User: The target is a tail terminator from Caudoviricetes.

Target sequence: MPTFYTVDRLNLLSQGLVITTQHSGTCTSLLPEQMSVHGHRYLSIDLIAQWCPEDGNGRSAMIELVWELARQQIKPDTPSRLECMFGWRDLDTARTFRGAGEGTIYEVTCDDDSAFKADMNHLDVGGTIMDAATRASAYWMQFPSPRPRWEYLLKLPLTIGPAVD

Starting nanobody, numbered sequentially: QVQLQESGGGLVQAGGSLRLSCAASGQTRGTVMMGWFRQAPGKEREFVALIFLRLGVTYYADSVQGRFTISRDNAETTVYLQMNSLKPEDTAVYYCAAEVASDRADYQYELYWGQGTQVTVSS

Predicted starting complex, target first:
């Protein structure tokens, strides 16, 4: 049972809490019916900003939509990003992801079968349609970029372990 | 620049109810979620409830599930926390929080906090 580290960016976690998915509130075969907090956050965001550019974050929401559709075609048996929480194998990597932000880092444990390793450098819709499709394929096929930034999709439910940073 | 103003705190007997309000003003476009946190004396601030404004999807801490309800107004600028079956352990300063979406290179979000409102539950 490997240990992972997750960053509690919204200050929602505490030791012993069981994190689960919840109903998404949508009825479409293109999206999971059950989603994590991550999934609900991105489901809430406009794909194309209708306000000031500083308020727009549709690029990340486009990534989530495109990668979910690519997953369904390439690796349908892997957990959706919209159903998972995320972790890293070592504390220094989790600290780097947290960066200048706030958030307690917690330990979580799960089976290797419940964790999917992917290179988050591929999470980019820039360039042409071919460029984006190529990166989406590389992400789900677990092909590394030259300097990979490995993240782990952690299948829910999970119990939150102790705070460690 | 989002400003949050809480109201509705006070003193109540155990088993009673209170309703907190949080009004968002300023540049409120792009706000993804609003929620409530609380801090009791000598304890860390803890999550209570949140709502994703566009979807209406809600999350609750286990300690308040079934007793507290978060909701929003139609303009999605005010959220409410209906607190029923209050217990002495619910005594805390309650803070409103709002996350404004940011898609900058570092993927940092901006979290805004209110000043807090005291809730005291007597036995």
């Amino acid at each position: 049972m490997p240990t992972f580290y997750t960053v509690d960016r919204l200050n929602l976690l505490s030791q012993g809490l069981v994190i689960t998915t919840q109903h998404s509130g949508t009825c479409t075969s293109l999206l999971p019916e059950q989603m994590s907090v991550h999934g609900h956050r991105y489901l809430s965001i406009d794909l194309i900003a209708q306000w000031c550019p500083e308020d727009g974050n549709g690029r990340s929401a486009m990534i989530e939509l495109v990668w979910e559709l690519a997953r369904q075609q390439i690796k349908p048996d892997t957990p959706s990003r919209l159903e998972c929480m995320f972790g890293w194998r070592d504390l220094d990597t989790a600290r780097t992801f947290r960066g200048a932000g706030e958030g307690t880092i917690y330990e979580v444990t799960c089976d290797d079968d419940s964790a999917f390793k992917a290179d988050m450098n591929h999470l980019d819709v820039g360039g042409t349609i071919m460029d984006a499709a190529t990166r989406a394929s590389a992400y789900w096929m677990q092909f590394p970029s030259p300097r990979p930034r490995w993240e782990y999709l952690l299948k829910l439910p999970l119990t939150i372990g102790p705070a460690v940073d | 620049q989002v400003q949050l103003q809480e109201s509705g705190g006070g003193l109540v007997q155990a088993g009673g109810s209170l309703r907190l309000s949080c009004a968002a003003s300023g540049q409120t476009r792009g706000t993804v979620m609003m929620g409530w946190f609380r801090q009791a004396p000598g304890k860390e601030r803890e999550f209570v409830a949140l709502i994703f404004l566009r979807l209406g999807v809600t999350y609750y801490a286990d300690s308040v599930q079934g007793r507290f309800t978060i909701s929003r107004d139609n303009a999605e600028t005010t959220v409410y926390l209906q607190m029923n079956s209050l217990k002495p352990e619910d005594t805390a300063v309650y803070y409103c929080a709002a996350e404004v979406a940011s898609d900058r290179a570092d993927y940092q979000y901006e979290l805004y906090w209110g000043q807090g409102t005291q809730v005291t539950v007597s036995s």

Advisor: All structures and mutation effects here are inferred by computation, not measured.

User: Is the candidate with D103Y and Y109W predicted to bind the target worse?

Advisor: Yes, worse, so the starting design stays. Both mutations are in CDR3. D103 only grazes the target's N57, whereas Y103 lies against its C52, D55 and R59. The ring at 109 moves from the target's R9 and L10 to its R41, Y42 and I45. The binder's Y59 loses a hydrogen bond to the target's V37 backbone, which may offset the new packing.

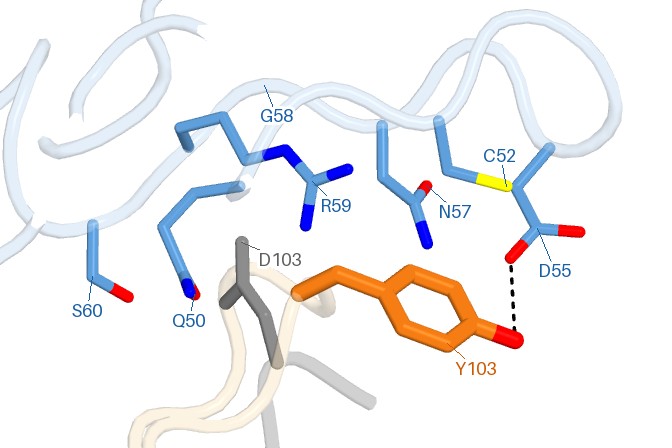
D103Y near the target's C52, D55, N57 and R59, with the old side chain gray, the new one orange and target residues blue. Only one of the repeated predictions is pictured each time, with dashes for its possible hydrogen bonds; some don't hold up in repeat predictions, and the text doesn't count them.

User: What happens to binding if we go with F52W and L55S in CDR2?

Advisor: It is predicted to weaken. W52 keeps phenylalanine's contacts with the target's helical H40 and R41 and also reaches L10 and V37. But the small, polar S55 gives up leucine's packing against target residues H40 and L43, and the binder's Y59 loses its hydrogen bonds. A larger ring apparently cannot make up for those losses.

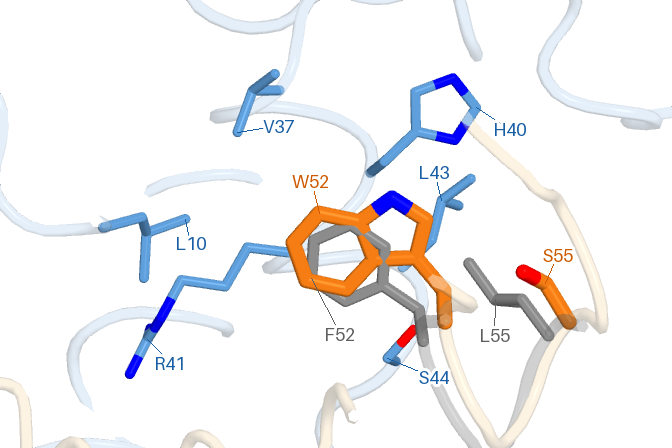
F52W and L55S with the target's L10, V37, H40, R41 and L43.

User: Is the target expected to be bound less tightly after F52K and Y59L?

Advisor: Yes, far less tightly, with no reliable binding position found. These CDR2 rings normally cover the target's helix around H40, and Y59 also hydrogen-bonds to it. Lysine is flexible and charged, and leucine has no hydroxyl, so the pair plausibly strips away an anchor.

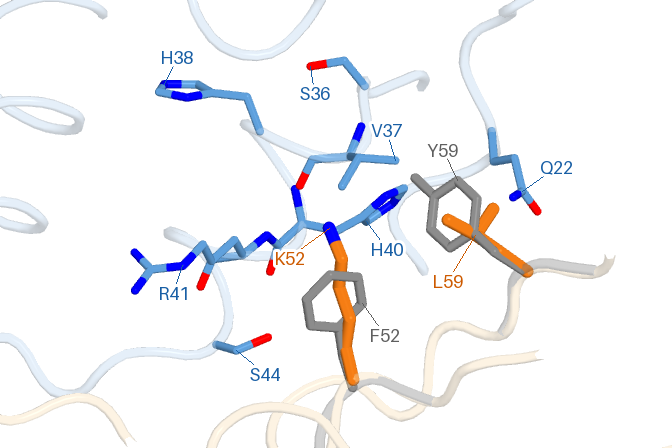
F52K and Y59L, overlaid on the earlier pose, with the target's Q22, V37, H40 and R41.

User: Is the A101N and Y109F candidate going to bind worse in the predictions?

Advisor: No, better, and it becomes the best design so far. In CDR3, A101 only brushes the target, while N101 rests against its I45 and hydrogen-bonds to its N57 backbone. F109 shifts from the target's R9 and L10 to R41, Y42 and I45. The binder's R29 also gains a salt bridge to target D55, and its Y107 a hydrogen bond to target E64. The added polar bonds may help, since W109 reached the same patch in a weaker candidate.

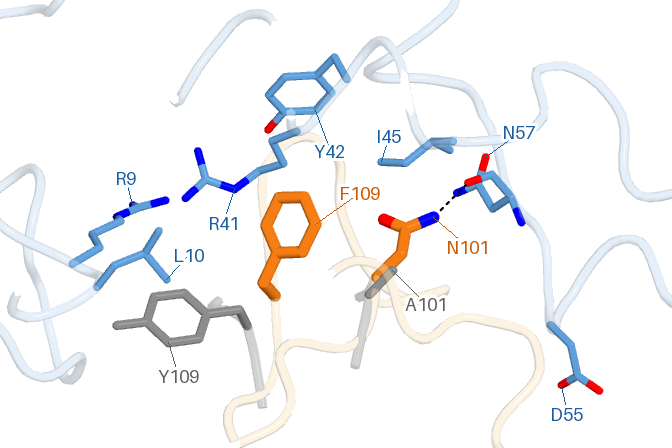
A101N and Y109F with the target's R41, Y42, I45 and N57.

User: What happens if we add R29L and D106S?

Advisor: Predicted binding gets weaker. R29 in CDR1 pairs with the target's D55 and touches its W51, while D106 in CDR3 pairs with its R59. Neither uncharged replacement keeps a lasting contact, and the binder's N101 and Y107 lose hydrogen bonds too. Complementary charges seem useful along this stretch.

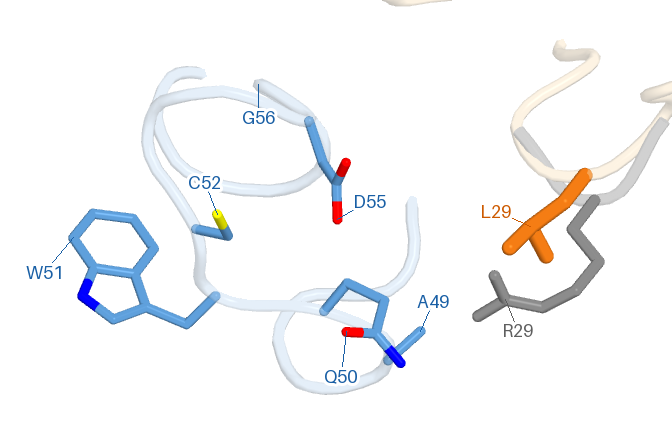
R29L beside the target's W51 and D55.

User: Will the modelled grip be looser after V57S and Y107M?

Advisor: Yes, much looser. In CDR2, S57 trades valine's packing against the target's H40 for a hydrogen bond. In CDR3, Y107 nestles among the target's helical Y42, S60, I63 and E64 and hydrogen-bonds to E64, but M107 only skims them. Methionine lacks both ring and hydroxyl, a likely cost, though the binder's Y59 also loses its hydrogen bonds.

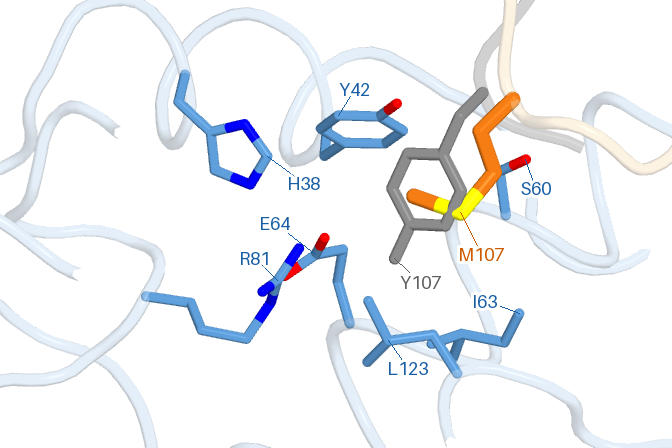
Y107M among the target's Y42, S60, I63 and E64.

User: Is a candidate with V57T and Y107L expected to bind worse?

Advisor: Yes, far worse. T57 both touches and hydrogen-bonds to the target's H40, but L107 keeps only a faint contact with the target's Y42. The binder's Y59 again loses its hydrogen bonds. This suggests that greasiness alone is not enough at 107, although position 57 changes in both candidates.

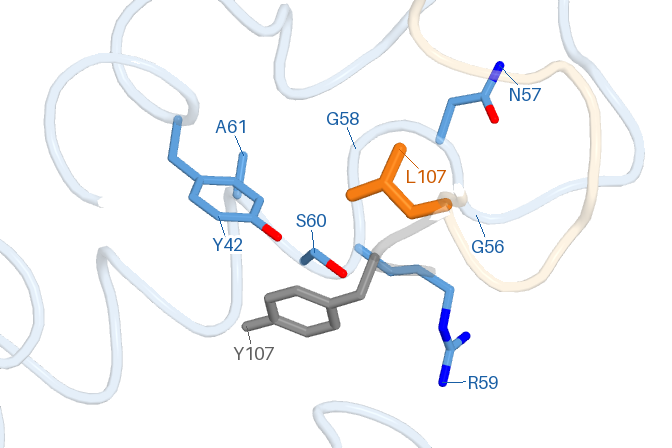
Y107L, with the old binder overlaid on the new pose, near the target's Y42, R59 and S60.

User: How does binding respond to R29F and Y59S?

Advisor: It drops sharply in the prediction. F29 lies against the target's A49 and Q50 but cannot keep the salt bridge to its D55. S59 just grazes the target's Q22, losing tyrosine's packing and hydrogen bonds at V37 and H40. Serine has a hydroxyl but is probably too short to deliver it there.

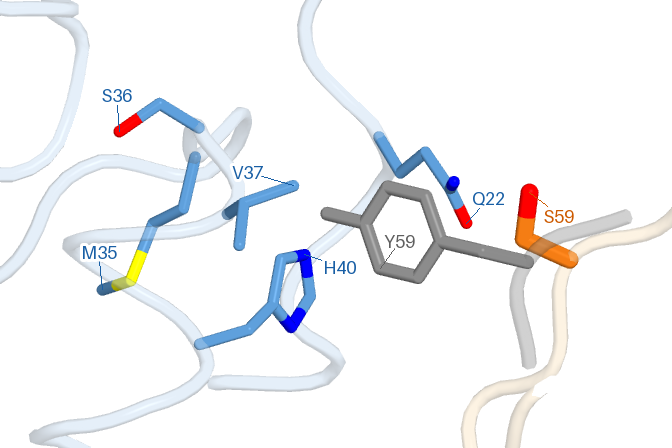
Y59S near the target's Q22, V37 and H40.

User: Is the target predicted to be held less tightly after R54L and L55I?

Advisor: No, more tightly, making this the best design so far, with A101N and Y109F carried along. In CDR2, L54 gives up arginine's salt bridge to the target's D46, but rests against S44 and D46 and hydrogen-bonds through its own backbone to S44. I55 keeps leucine's contacts with the target's H40 and L43 and adds S44, as does the binder's F52. A snugger fit at the helix end seems to outweigh the lost bonds, which include those from the binder's R29 to target D55 and N101 to target N57.

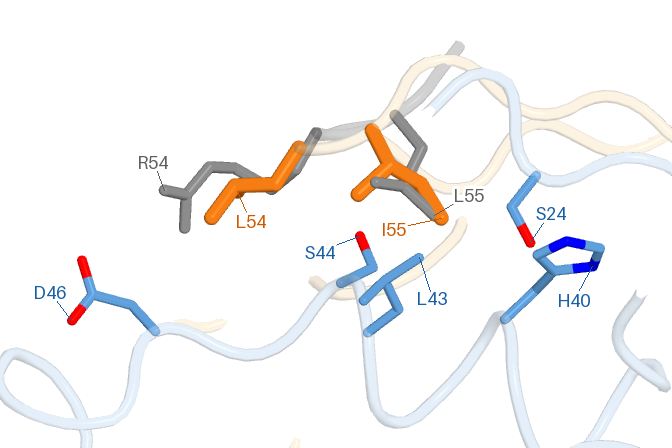
R54L and L55I with the target's H40, L43, S44 and D46.

User: Is the I55L and N101R candidate predicted to bind worse?

Advisor: Yes, much worse. Back as leucine, position 55 keeps the target's L43 but loses H40 and S44, and the long R101 leaves the target's I45 for Q50. The binder's L54 also loses its backbone bond to target S44. This fits the idea that the helix end matters, without showing which mutation disturbs it.

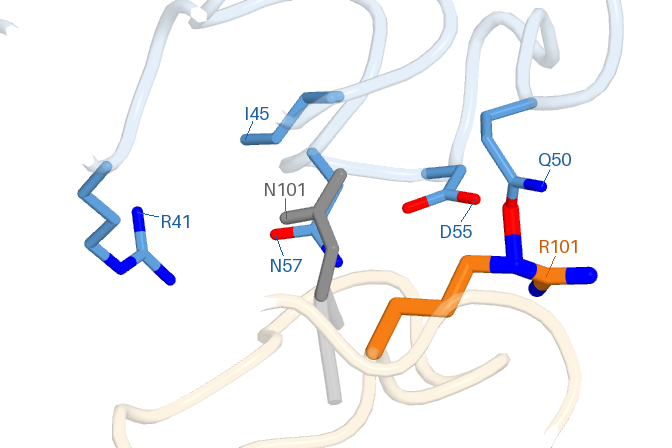
N101R near the target's I45 and Q50.

User: What becomes of binding with L54H and E99W?

Advisor: It is predicted to fall steeply, and the binder has no dependable placement. Histidine replaces the leucine fitted against the target's S44 and D46, and bulky, neutral tryptophan removes the salt bridge from CDR3's E99 to the target's R41. Either could be responsible.

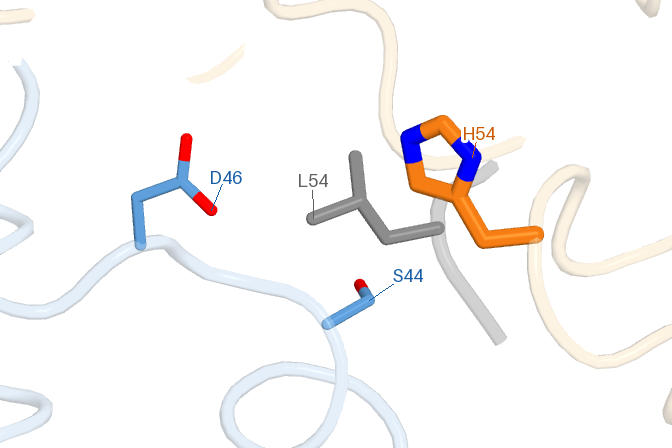
L54H beside the target's S44 and D46.

User: Should we expect looser binding after Y59S and F109W?

Advisor: Yes, the prediction is far looser, again without a trustworthy pose. Serine removes the ring that covers the target's Q22, V37 and H40, while tryptophan enlarges the one now sitting against its R9, L10 and R41. Both residues have appeared in weaker candidates before, always alongside another mutation.

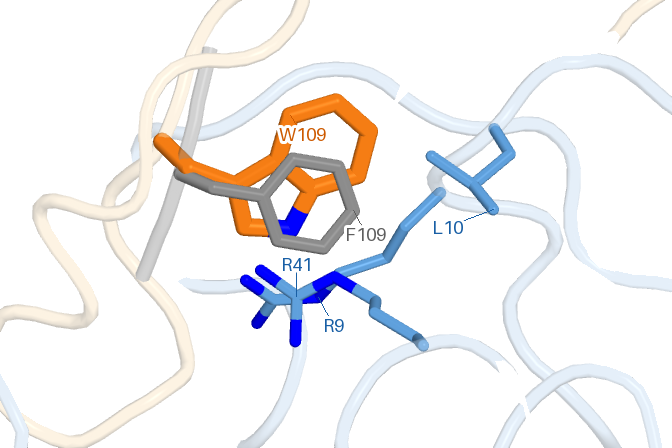
F109W with the target's R9, L10 and R41.

User: Does the F52H and N101K candidate bind worse in the predictions?

Advisor: No, about equally, so the best design so far stays. H52 gives up phenylalanine's broad coverage of the target's helix but still touches H40 and hydrogen-bonds to its backbone. K101 touches the target's I45 as asparagine does. The binder shifts, losing L54's backbone bond to target S44 and bringing Y107 against target H38, so gains and losses may cancel.

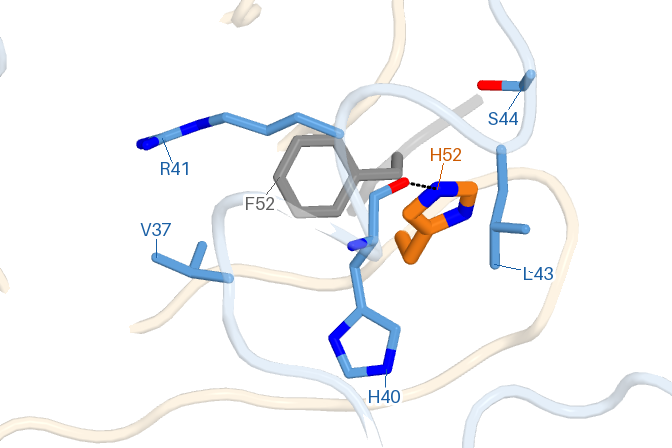
F52H with the target's V37, H40, R41 and S44.

User: What happens if we go with T58I and R104K?

Advisor: Nothing really; predicted binding is roughly unchanged, and neither is kept. Position 58 in CDR2 bonds to the target's Q22 through its own backbone, which isoleucine does just as well. In CDR3, K104 loses arginine's hydrogen bond to the target's D55 backbone, apparently at little cost.

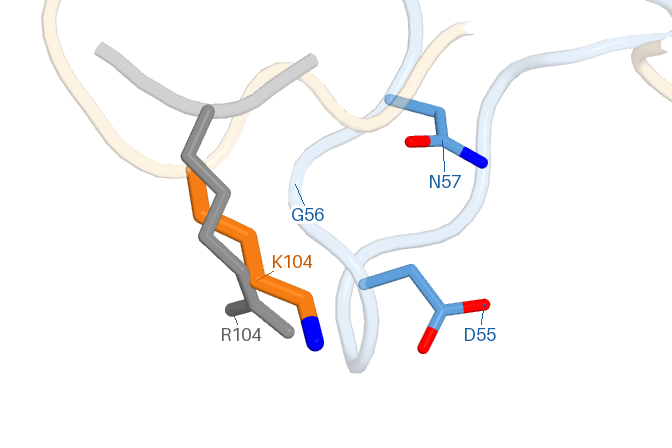
R104K near the target's D55, G56 and N57.

User: Will the predicted hold be weaker after R104H and F109E?

Advisor: No, about the same, and these are not kept either. H104 makes no lasting target contact. E109 loses the target's L10 but stays against R9 and R41 and forms a salt bridge with R41. Beside these arginines, an acid seems able to stand in for a ring.

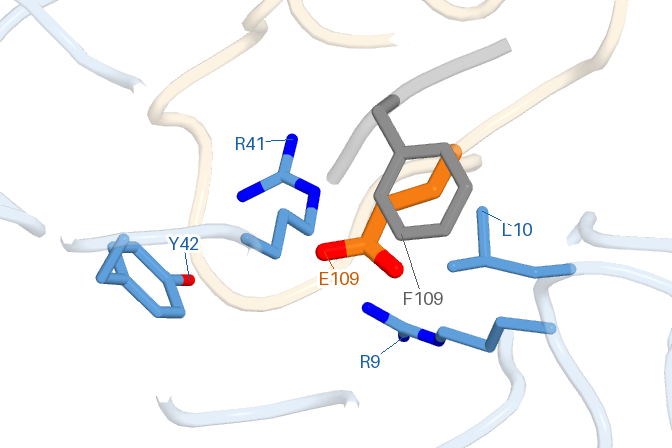
F109E with the target's R9, L10 and R41.

User: Is the G30S and A105G candidate predicted to bind worse?

Advisor: No, better, and both mutations are kept. S30 in CDR1 brushes the target's Q50 and N57, little more than glycine does. G105 in CDR3 only skims the target around R59 and S60, where alanine has no lasting contact. These light touches hardly explain the gain. However, the binder's R29 and D103 gain backbone hydrogen bonds to the target's Q50 and N57 respectively, so the loops may settle more favorably.

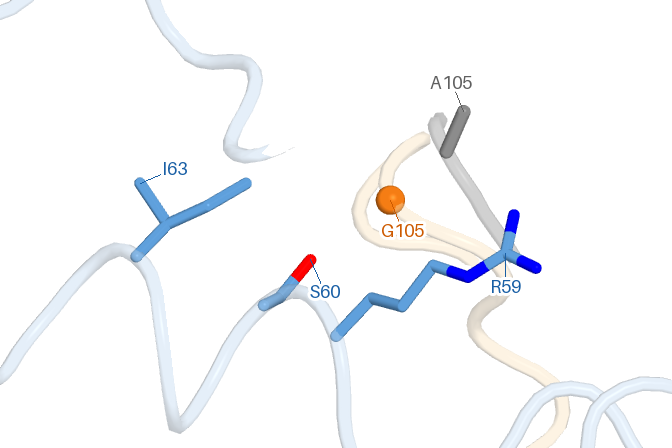
A105G near the target's R59, S60 and I63.

User: Which design is best overall?

Advisor: That last candidate, carrying G30S, R54L, L55I, A101N, A105G and Y109F. It is predicted to bind far better than the start, with a confidently modelled interface.

Final sequence: QVQLQESGGGLVQAGGSLRLSCAASGQTRSTVMMGWFRQAPGKEREFVALIFLLIGVTYYADSVQGRFTISRDNAETTVYLQMNSLKPEDTAVYYCAAEVNSDRGDYQFELYWGQGTQVTVSS

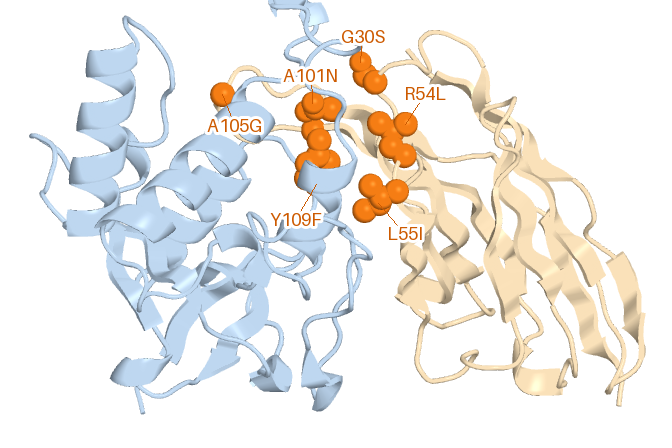
The final complex, with the target pale blue, the binder pale orange and the mutated side chains as orange spheres.

User: What does this target want from a binder?

Advisor: The predictions favor close coverage of the target's helix from V37 to S44. In the binder's CDR2, that means a ring at 52, hydrophobic L54 and I55 at the helix end, and Y59 to cover and hydrogen-bond to target H40. Framework residues F37, F47 and L50 rest against the target's N11 and L12.

In CDR3, they favor an acid at 99 facing target R41, tyrosine at 107 reaching target E64, and phenylalanine or possibly glutamate at 109. Asparagine at 101 and glycine at 105 accompany gains, as does serine at 30 in CDR1, while the side chains at 58 and 104 look tolerant.

They disfavor replacing the binder's Y59 or Y107 with non-aromatic residues, removing the charges at 29 and 106 together, and putting tryptophan at 52, 99 or 109. Every candidate changes two positions, so these preferences are inferences from pairs.